Designing a minibinder against MinC from Synergistales

A mostly nonpolar protein surface offers few hydrogen bonds to steer a partner, so a binder must cover it with side chains of suitable shape while accommodating the charges at its edge. This is the problem posed by a largely helical patch on the probable septum site-determining protein MinC from Synergistales. Every structure and outcome here is computed, with no affinity measurements behind them.

Target sequence: MIQLKGNGGRLRCVIPDQIPDGELSQEVRRLAEEGEHILRGSELVVDFESRRVTLDLMCLIMRELVIPLELKVVAWKSIHRESLELLKSAGLPVEEVPARPRWEGLLPALRVRRSLRSGQRVEHRGDVIVEGNVNDGAEVVAEGHVVVLGRLQGLVHAGSGGDEEATVCARAFEAPQVRIGFKVGSMGREDPWWGKAVTVAVEDGAVVVSQWPSA

Starting binder, 63 residues: MSEEERKLRELREQLALMEQMLDKGYIPLVAVILRSLSEVVEEASREMFEAFERRFRERERRR

This is the structural model for those sequences.
């Protein structure tokens, strides 16, 4: 079954290899009929994933989906280099899987929809978003960014694999120590941003705190 | 429906699709489609010449 996945005002149409070639035309027509109201007015990404792209497949998508619904396809995706080359030669906008983003191998963001209490620890190979407080005695360790939408009093380590581009954001920063990559910042109640909404980052090899812009 | 009639219909559908693509500005895609069609025509033509040469040589042997 062809899947529509939404993110950030874009739709991603996933056409997986599991759909037999003989059923593909029917599946695309079904998508066009059933998904018309969702598809119109949205920017579309067509993602073939591991399915090899042929000229016949491109014509099928154009004939049954893109042209009839007057869709704007902002990117075409494939994991196969040969498929991407065909798409490029046809003048279509391609989106390659990034070869070396700083988060290569990271999992999707982990959304923690609760406060963390003393003795609790969250460790994740990606970004961590805490919708709550990180209380004294709690720990958050992320290979990506850490965002605390409440009070941060516990221990936090962003970029735990050594990524110094990672950041820590907190709505109310009250942590005596923060780690980013291999850098450690020490903080105290004497600092003017204590208890404030801040972003903590590494700049020029040092941990630096910046208050969020005023509303 | 004969195979020839089916192929003619498929060709008409392909031409209509390319016209719609041009109207929407997909010019490089149409060029790729046309190149693919040209390759098919060239192969069919080569096959016809080879078949003709075989028949011609068979007539030459019978003289």
């Amino acid at each position: 079954m062809i899947q529509l996945k939404g993110n950030g005002g874009r739709l991603r149409c996933v056409i997986p290899d599991q759909i037999p070639d003989g059923e593909l035309s029917q599946e695309v027509r079904r998508l066009a009929e059933e998904g018309e109201h969702i598809l119109r007015g949205s920017e579309l990404v067509v993602d073939f994933e591991s399915r090899r792209v042929t000229l016949d497949l491109m014509c099928l998508i154009m004939r049954e989906l893109v042209i009839p619904l007057e869709l704007k396809v902002v990117a075409w995706k494939s994991i196969h280099r040969e498929s991407l080359e065909l798409l490029k030669s046809a003048g279509l906008p391609v989106e390659e899987v990034p070869a070396r983003p700083r988060w290569e191998g990271l999992l999707p963001a982990l959304r923690v929809r609760r406060s963390l209490r003393s003795g609790q620890r969250v460790e994740h190979r990606g970004d961590v978003i805490v919708e709550g407080n990180v209380n004294d005695g709690a720990e958050v360790v992320a290979e990506g960014h850490v965002v605390v939408l409440g009070r941060l009093q516990g221990l936090v380590h962003a970029g735990s694999g050594g990524d110094e581009e990672a950041t820590v954001c907190a709505r109310a920063f009250e942590a005596p120590q923060v780690r980013i990559g291999f850098k450690v910042g020490s903080m105290g109640r004497e600092d003017p941003w204590w208890g404030k909404a801040v972003t903590v980052a590494v700049e020029d090899g040092a941990v630096v705190v910046s208050q969020w812009p005023s509303a | 429906m004969s195979e020839e009639e089916r192929k003619l219909r498929e060709l008409r559908e392909q031409l209509a699709l390319m016209e719609q693509m041009l109207d929407k500005g997909y010019i490089p895609l149409v060029a790729v489609i046309l190149r693919s069609l040209s390759e098919v025509v060239e192969e069919a033509s080569r096959e016809m010449f080879e078949a003709f040469e075989r028949r011609f040589r068979e007539r030459e042997r019978r003289r």

From the binder's first helix, L17, Q20 and M21 meet target C59, M62, R63 and I67, while K24 pairs with target E70. Binder loop residue Y26 lies against target M62 and L92. From the second helix, P28, L29, V32 and I33 cover target L55, C59, M62, A90 and G91. Each variant makes a single substitution in the binder and is compared with the incumbent, the best design so far.

Variant 1. M21->Q is predicted to destabilize the complex severely. Methionine at this first-helix position rests against target M62, whereas the glutamine variant has no reliable pose. Glutamine is similar in length, but its amide is costly to bury, which probably suits this nonpolar spot badly.

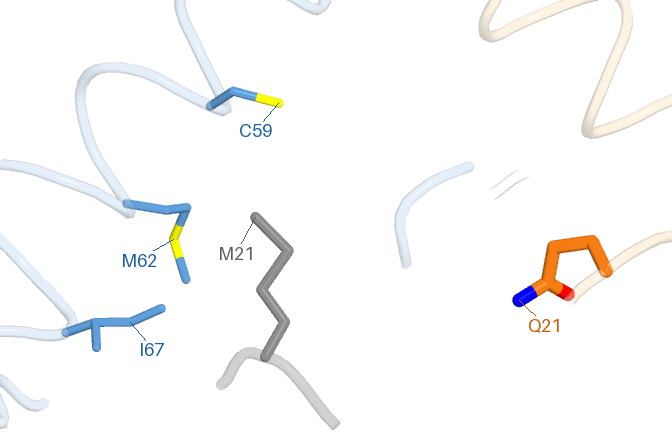
M21->Q, laid onto the earlier pose, near target C59, M62 and I67, with the old side chain gray, the new one orange and target residues blue. Dashes in these pictures mark polar contacts in a single prediction; only those that persist from model to model count as bonds in the text.

Variant 2. K24->R leaves the ranking essentially unchanged. Lysine, on the first helix, forms a salt bridge with target E70. Arginine instead lies against E70 and hydrogen-bonds to the backbone of target L71. The two arrangements appear comparable, and K24 stays.

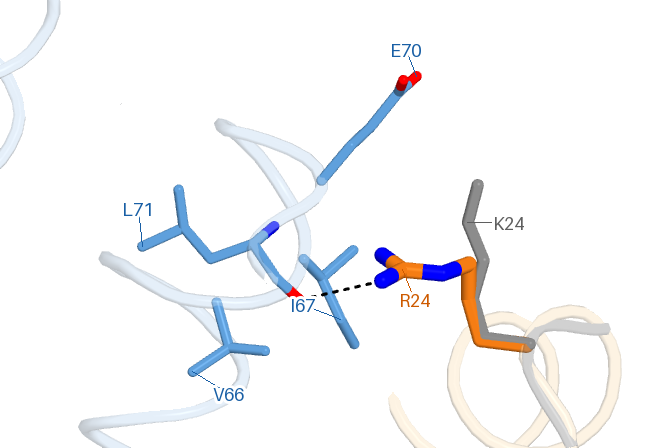
K24->R with target V66, I67, E70 and L71.

Variant 3. With L17->Q, the modelled interaction gets weaker. Leucine reaches from the first helix to target C59 and R63, whose long stem offers nonpolar surface despite its charged tip. Glutamine yields no trustworthy pose, plausibly because an amide cannot replace that close hydrocarbon fit.

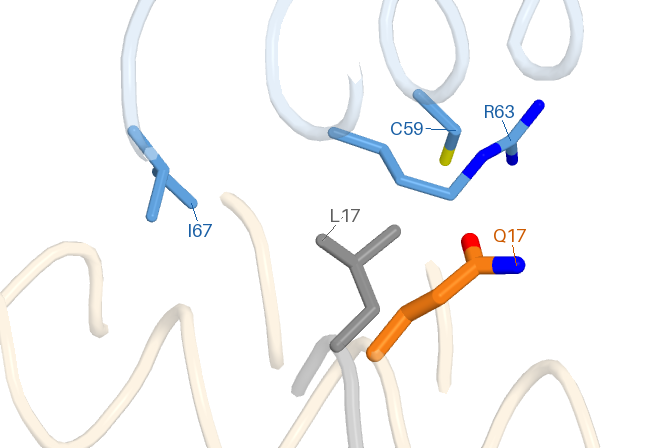
L17->Q with target C59, R63 and I67.

Variant 4. I33->V is about equal by the score. On the second helix, isoleucine touches target L55 and C59; valine, a carbon shorter, keeps only L55. Reaching C59 from here seems dispensable, but with nothing gained, the incumbent retains I33.

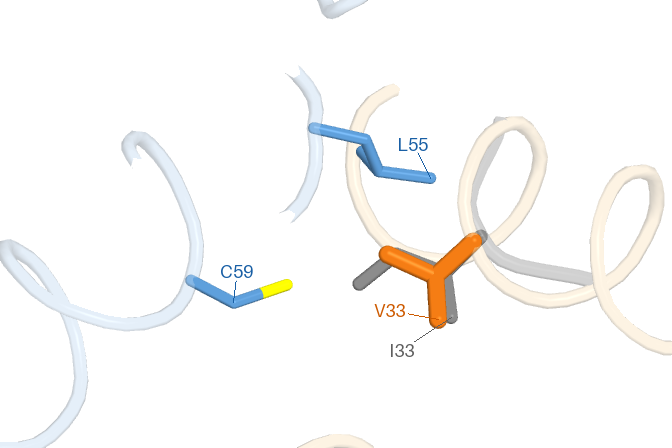
I33->V with target L55 and C59.

Variant 5. L17->E makes a poorer predicted binder. Glutamate stays against target R63 and forms a salt bridge with it, but gives up leucine's contact with C59, and binder M21 loses target M62. The new charge pair apparently cannot repay the lost packing.

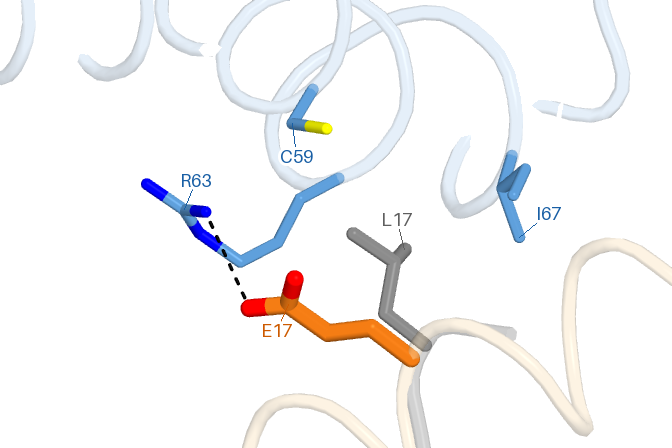
L17->E with target C59, R63 and I67.

Variant 6. L29->N ranks far lower. This second-helix leucine nestles against target M62 and A90, and its backbone hydrogen-bonds to that of A90. With asparagine, no dependable pose emerges. The backbone could in principle still make that bond, so the likelier problem is a short, polar side chain where leucine fitted.

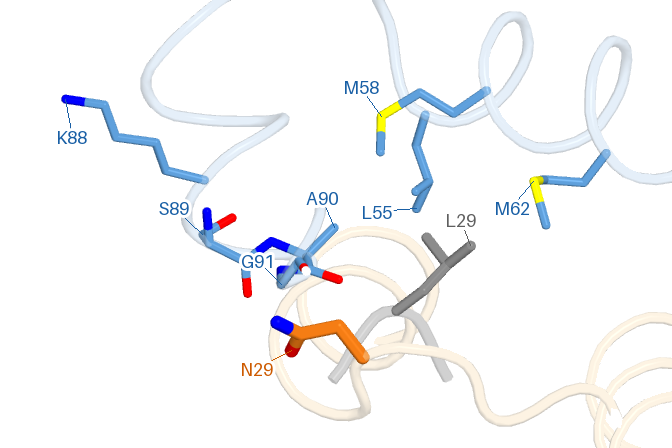
L29->N, laid onto the earlier pose, with target residues including L55, M58, M62 and A90.

Variant 7. E42->D is superior by the score and becomes the incumbent. Neither acid at this loop position makes a steady target contact, although binder M21 now also reaches target C59. The shorter side chain may alter the loop and how the helices sit, but the contacts do not establish a cause.

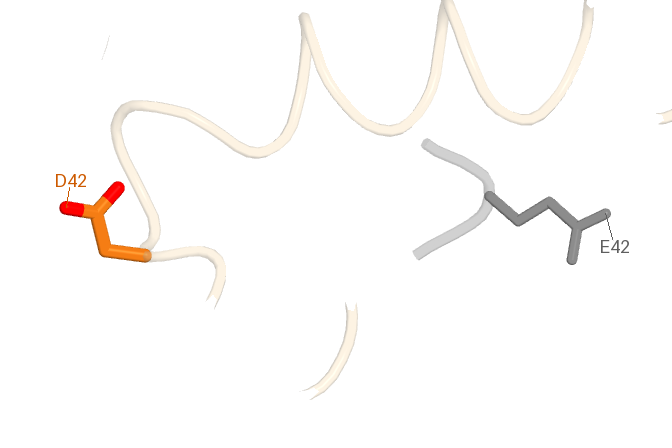
E42->D, with the previous binder laid onto the variant's pose and no target residue near enough to draw.

Variant 8. E19->D is predicted to stabilize the complex, and it joins D42 in the incumbent. This first-helix residue has no lasting contact with the target before or after, and its charge is unchanged. The contacts leave the gain unexplained.

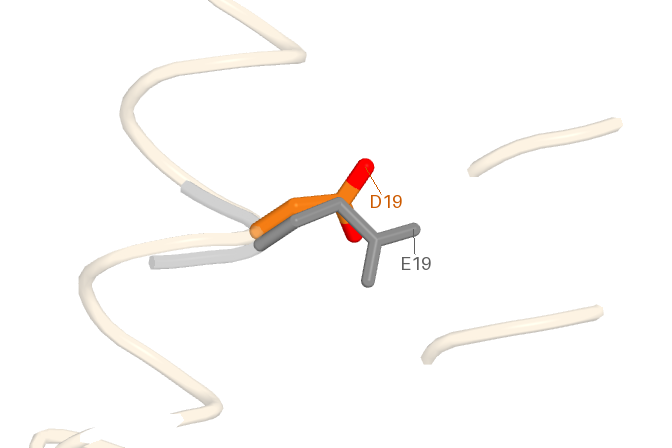
E19->D, with no target residue close enough to show.

Variant 9. For P28->Q, the modelled interaction holds about steady. Both residues lie against target A90 and G91 from the start of the second helix, which suggests that proline's ring is not essential to this contact. P28 is retained.

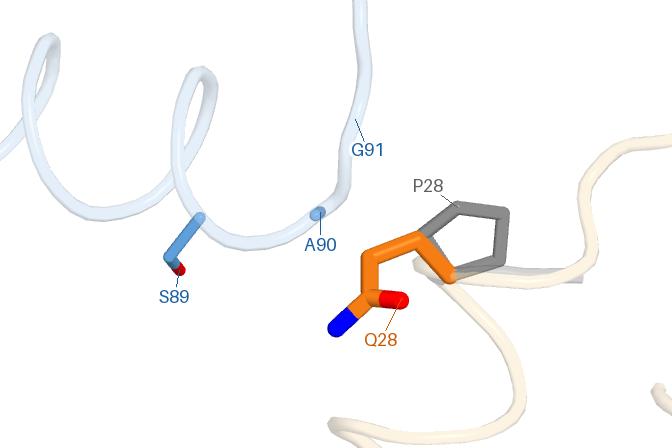
P28->Q with target S89, A90 and G91.

Variant 10. L17->S is markedly inferior by the score. Leucine's packing against target C59 and R63 gives way to a model with no settled pose. Serine is both small and polar, so it probably leaves that surface uncovered.

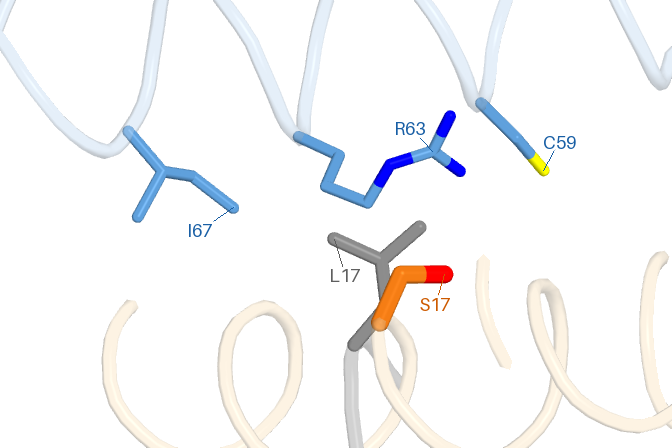
L17->S with target C59, R63 and I67.

Variant 11. S36->Y ranks about level with the incumbent. Serine, on the second helix, only grazes target L55, while tyrosine lies fully against it. There is evidently room for a ring, but the added contact brings no predicted benefit, and S36 remains.

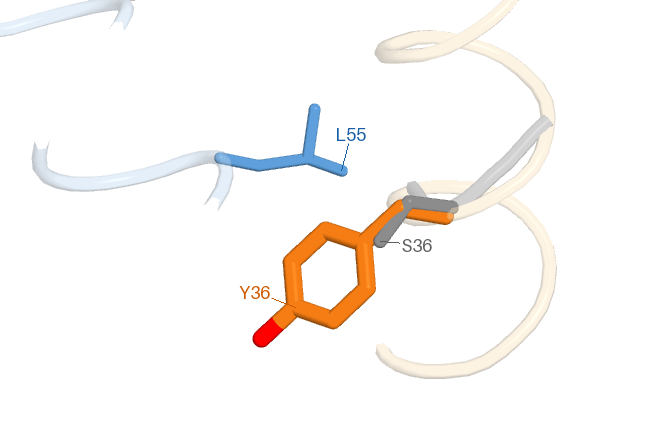
S36->Y beside target L55.

Variant 12. L17->F is predicted to destabilize the complex. The ring keeps target R63 but trades C59 for M62, and binder M21 also loses C59. Elsewhere, binder Q14 gains a hydrogen bond to R63, and binder K24 and Y26 reach target I67. The ring seems to rearrange the interface, so nonpolar character alone does not reproduce leucine's fit.

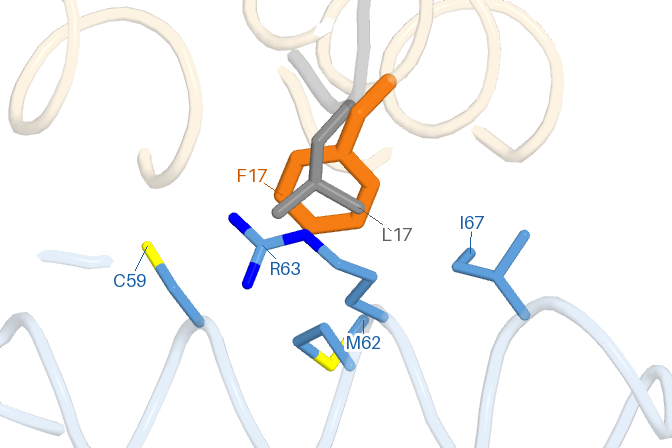
L17->F with target C59, M62, R63 and I67.

Variant 13. Q20->F gives a much poorer predicted binder. Both side chains contact target I67 from the first helix, but with phenylalanine, binder K24 loses its salt bridge to E70 and binder L29 loses target M62. A ring looks a natural partner for isoleucine, yet its bulk may shift the binder away from these other contacts.

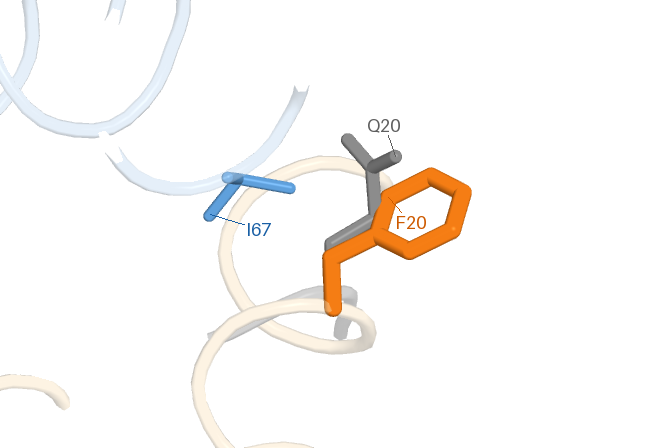
Q20->F beside target I67.

Variant 14. Q14->H ranks lower, and Q14 stays. Glutamine, on the first helix, just brushes target C59, while histidine makes no persistent contact. Losing so faint a touch does not clearly account for the decline.

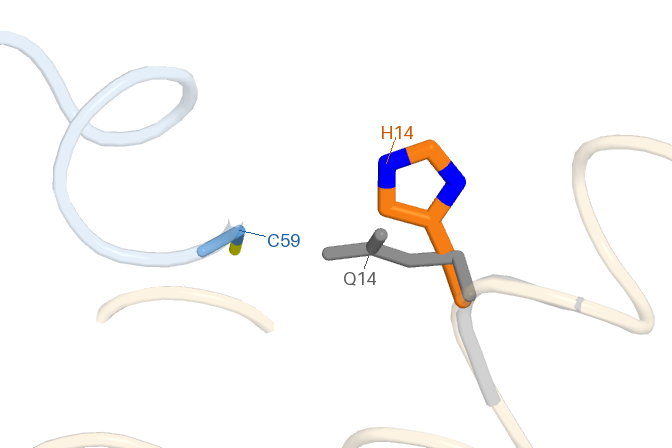
Q14->H near target C59.

Variant 15. Under L17->Y, the modelled interaction gets much weaker. Tyrosine keeps target R63, but both it and binder M21 lose C59, as happens with phenylalanine. The ring probably fits poorly, and the hydroxyl may add a cost of burying a polar group.

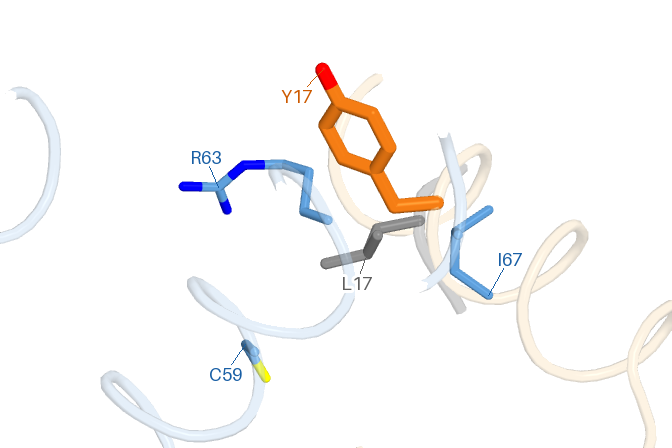
L17->Y with target C59, R63 and I67.

Variant 16. L29->Y is far inferior by the score. Where leucine sits snugly on target M62 and A90, tyrosine produces no credible pose. Taken with the asparagine variant, this suggests a space that needs a nonpolar side chain of about leucine's size.

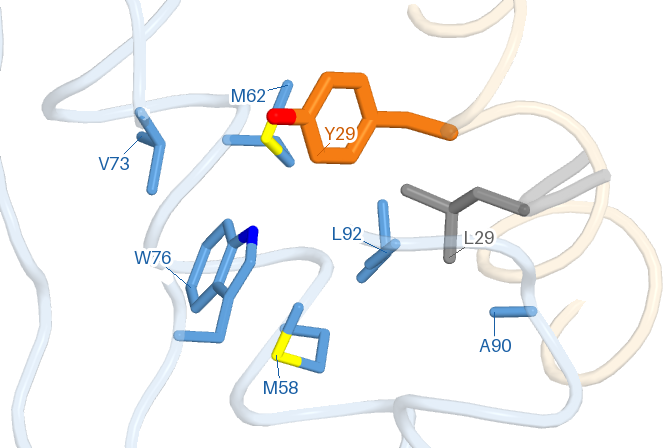
L29->Y with target residues including M58, M62, A90 and L92.

Variant 17. M21->L is predicted to destabilize the complex greatly. Methionine spans target C59 and M62; leucine keeps M62 but touches I67 in place of C59, and binder K24 loses its salt bridge to E70. Since glutamine also fares badly, the position seems to need a side chain that is both nonpolar and unbranched.

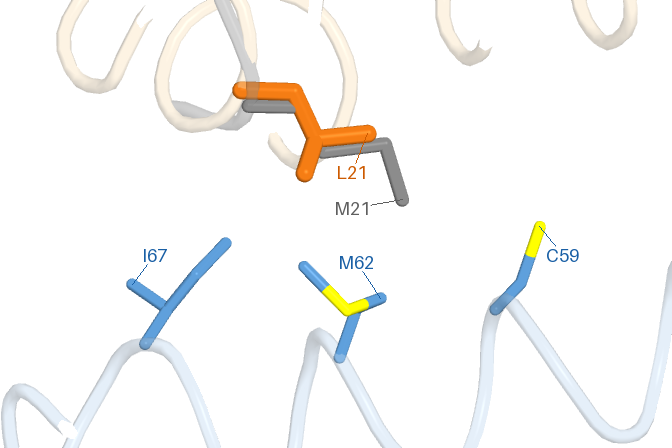
M21->L with target C59, M62 and I67.

Variant 18. L15->Y is a better predicted binder and becomes the incumbent. Neither side chain at this first-helix position steadily touches the target. An effect on the binder's own fold is possible, but the contacts offer no explanation.

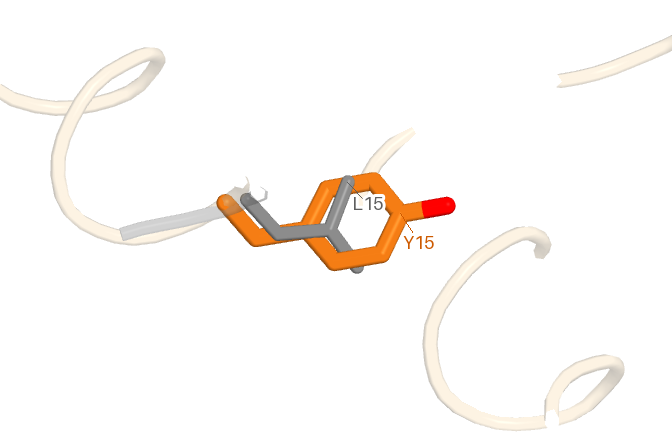
L15->Y, with no target residue within drawing distance.

The best design overall carries L15->Y, E19->D and E42->D, and it ranks far higher than the start, with a confidently predicted interface.

Final sequence: MSEEERKLRELREQYALMDQMLDKGYIPLVAVILRSLSEVVDEASREMFEAFERRFRERERRR

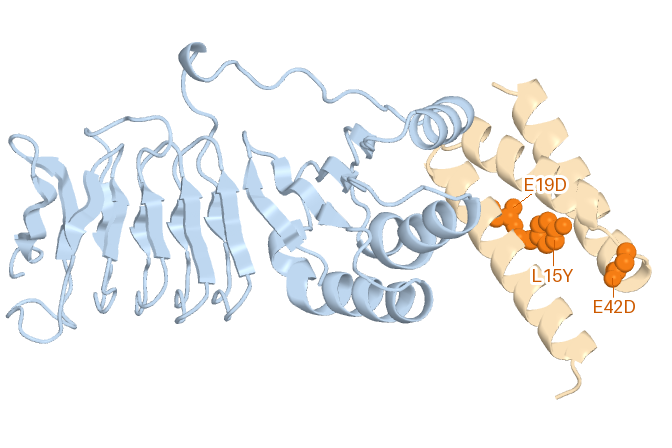
The whole final complex, with the target pale blue, the binder pale orange and side chains that differ from the start as orange spheres.

The predictions favor a binder that covers the target's C59, M62 and A90 region with closely fitting nonpolar side chains. Binder L17, M21 and L29 appear to carry the interface, since every replacement tried ranks lower. Position 17 favors leucine against target C59 and R63, position 21 flexible methionine against C59 and M62, and position 29 leucine against M62 and A90, with its backbone bonded to A90. Binder Y26 and V32 add packing but are untested.

Around this core, the predictions prefer glutamine to phenylalanine at binder position 20 and to histidine at 14. They accept lysine or arginine at 24 facing target E70, proline or glutamine at 28, isoleucine or valine at 33, and serine or tyrosine at 36. They also favor Y15, D19 and D42, none in steady contact with the target, for reasons that remain unclear. The changes they disfavor most consistently are polar residues at 17, 21 or 29, even one that gains a salt bridge, aromatic rings at 17, 20 or 29, and branched leucine at 21.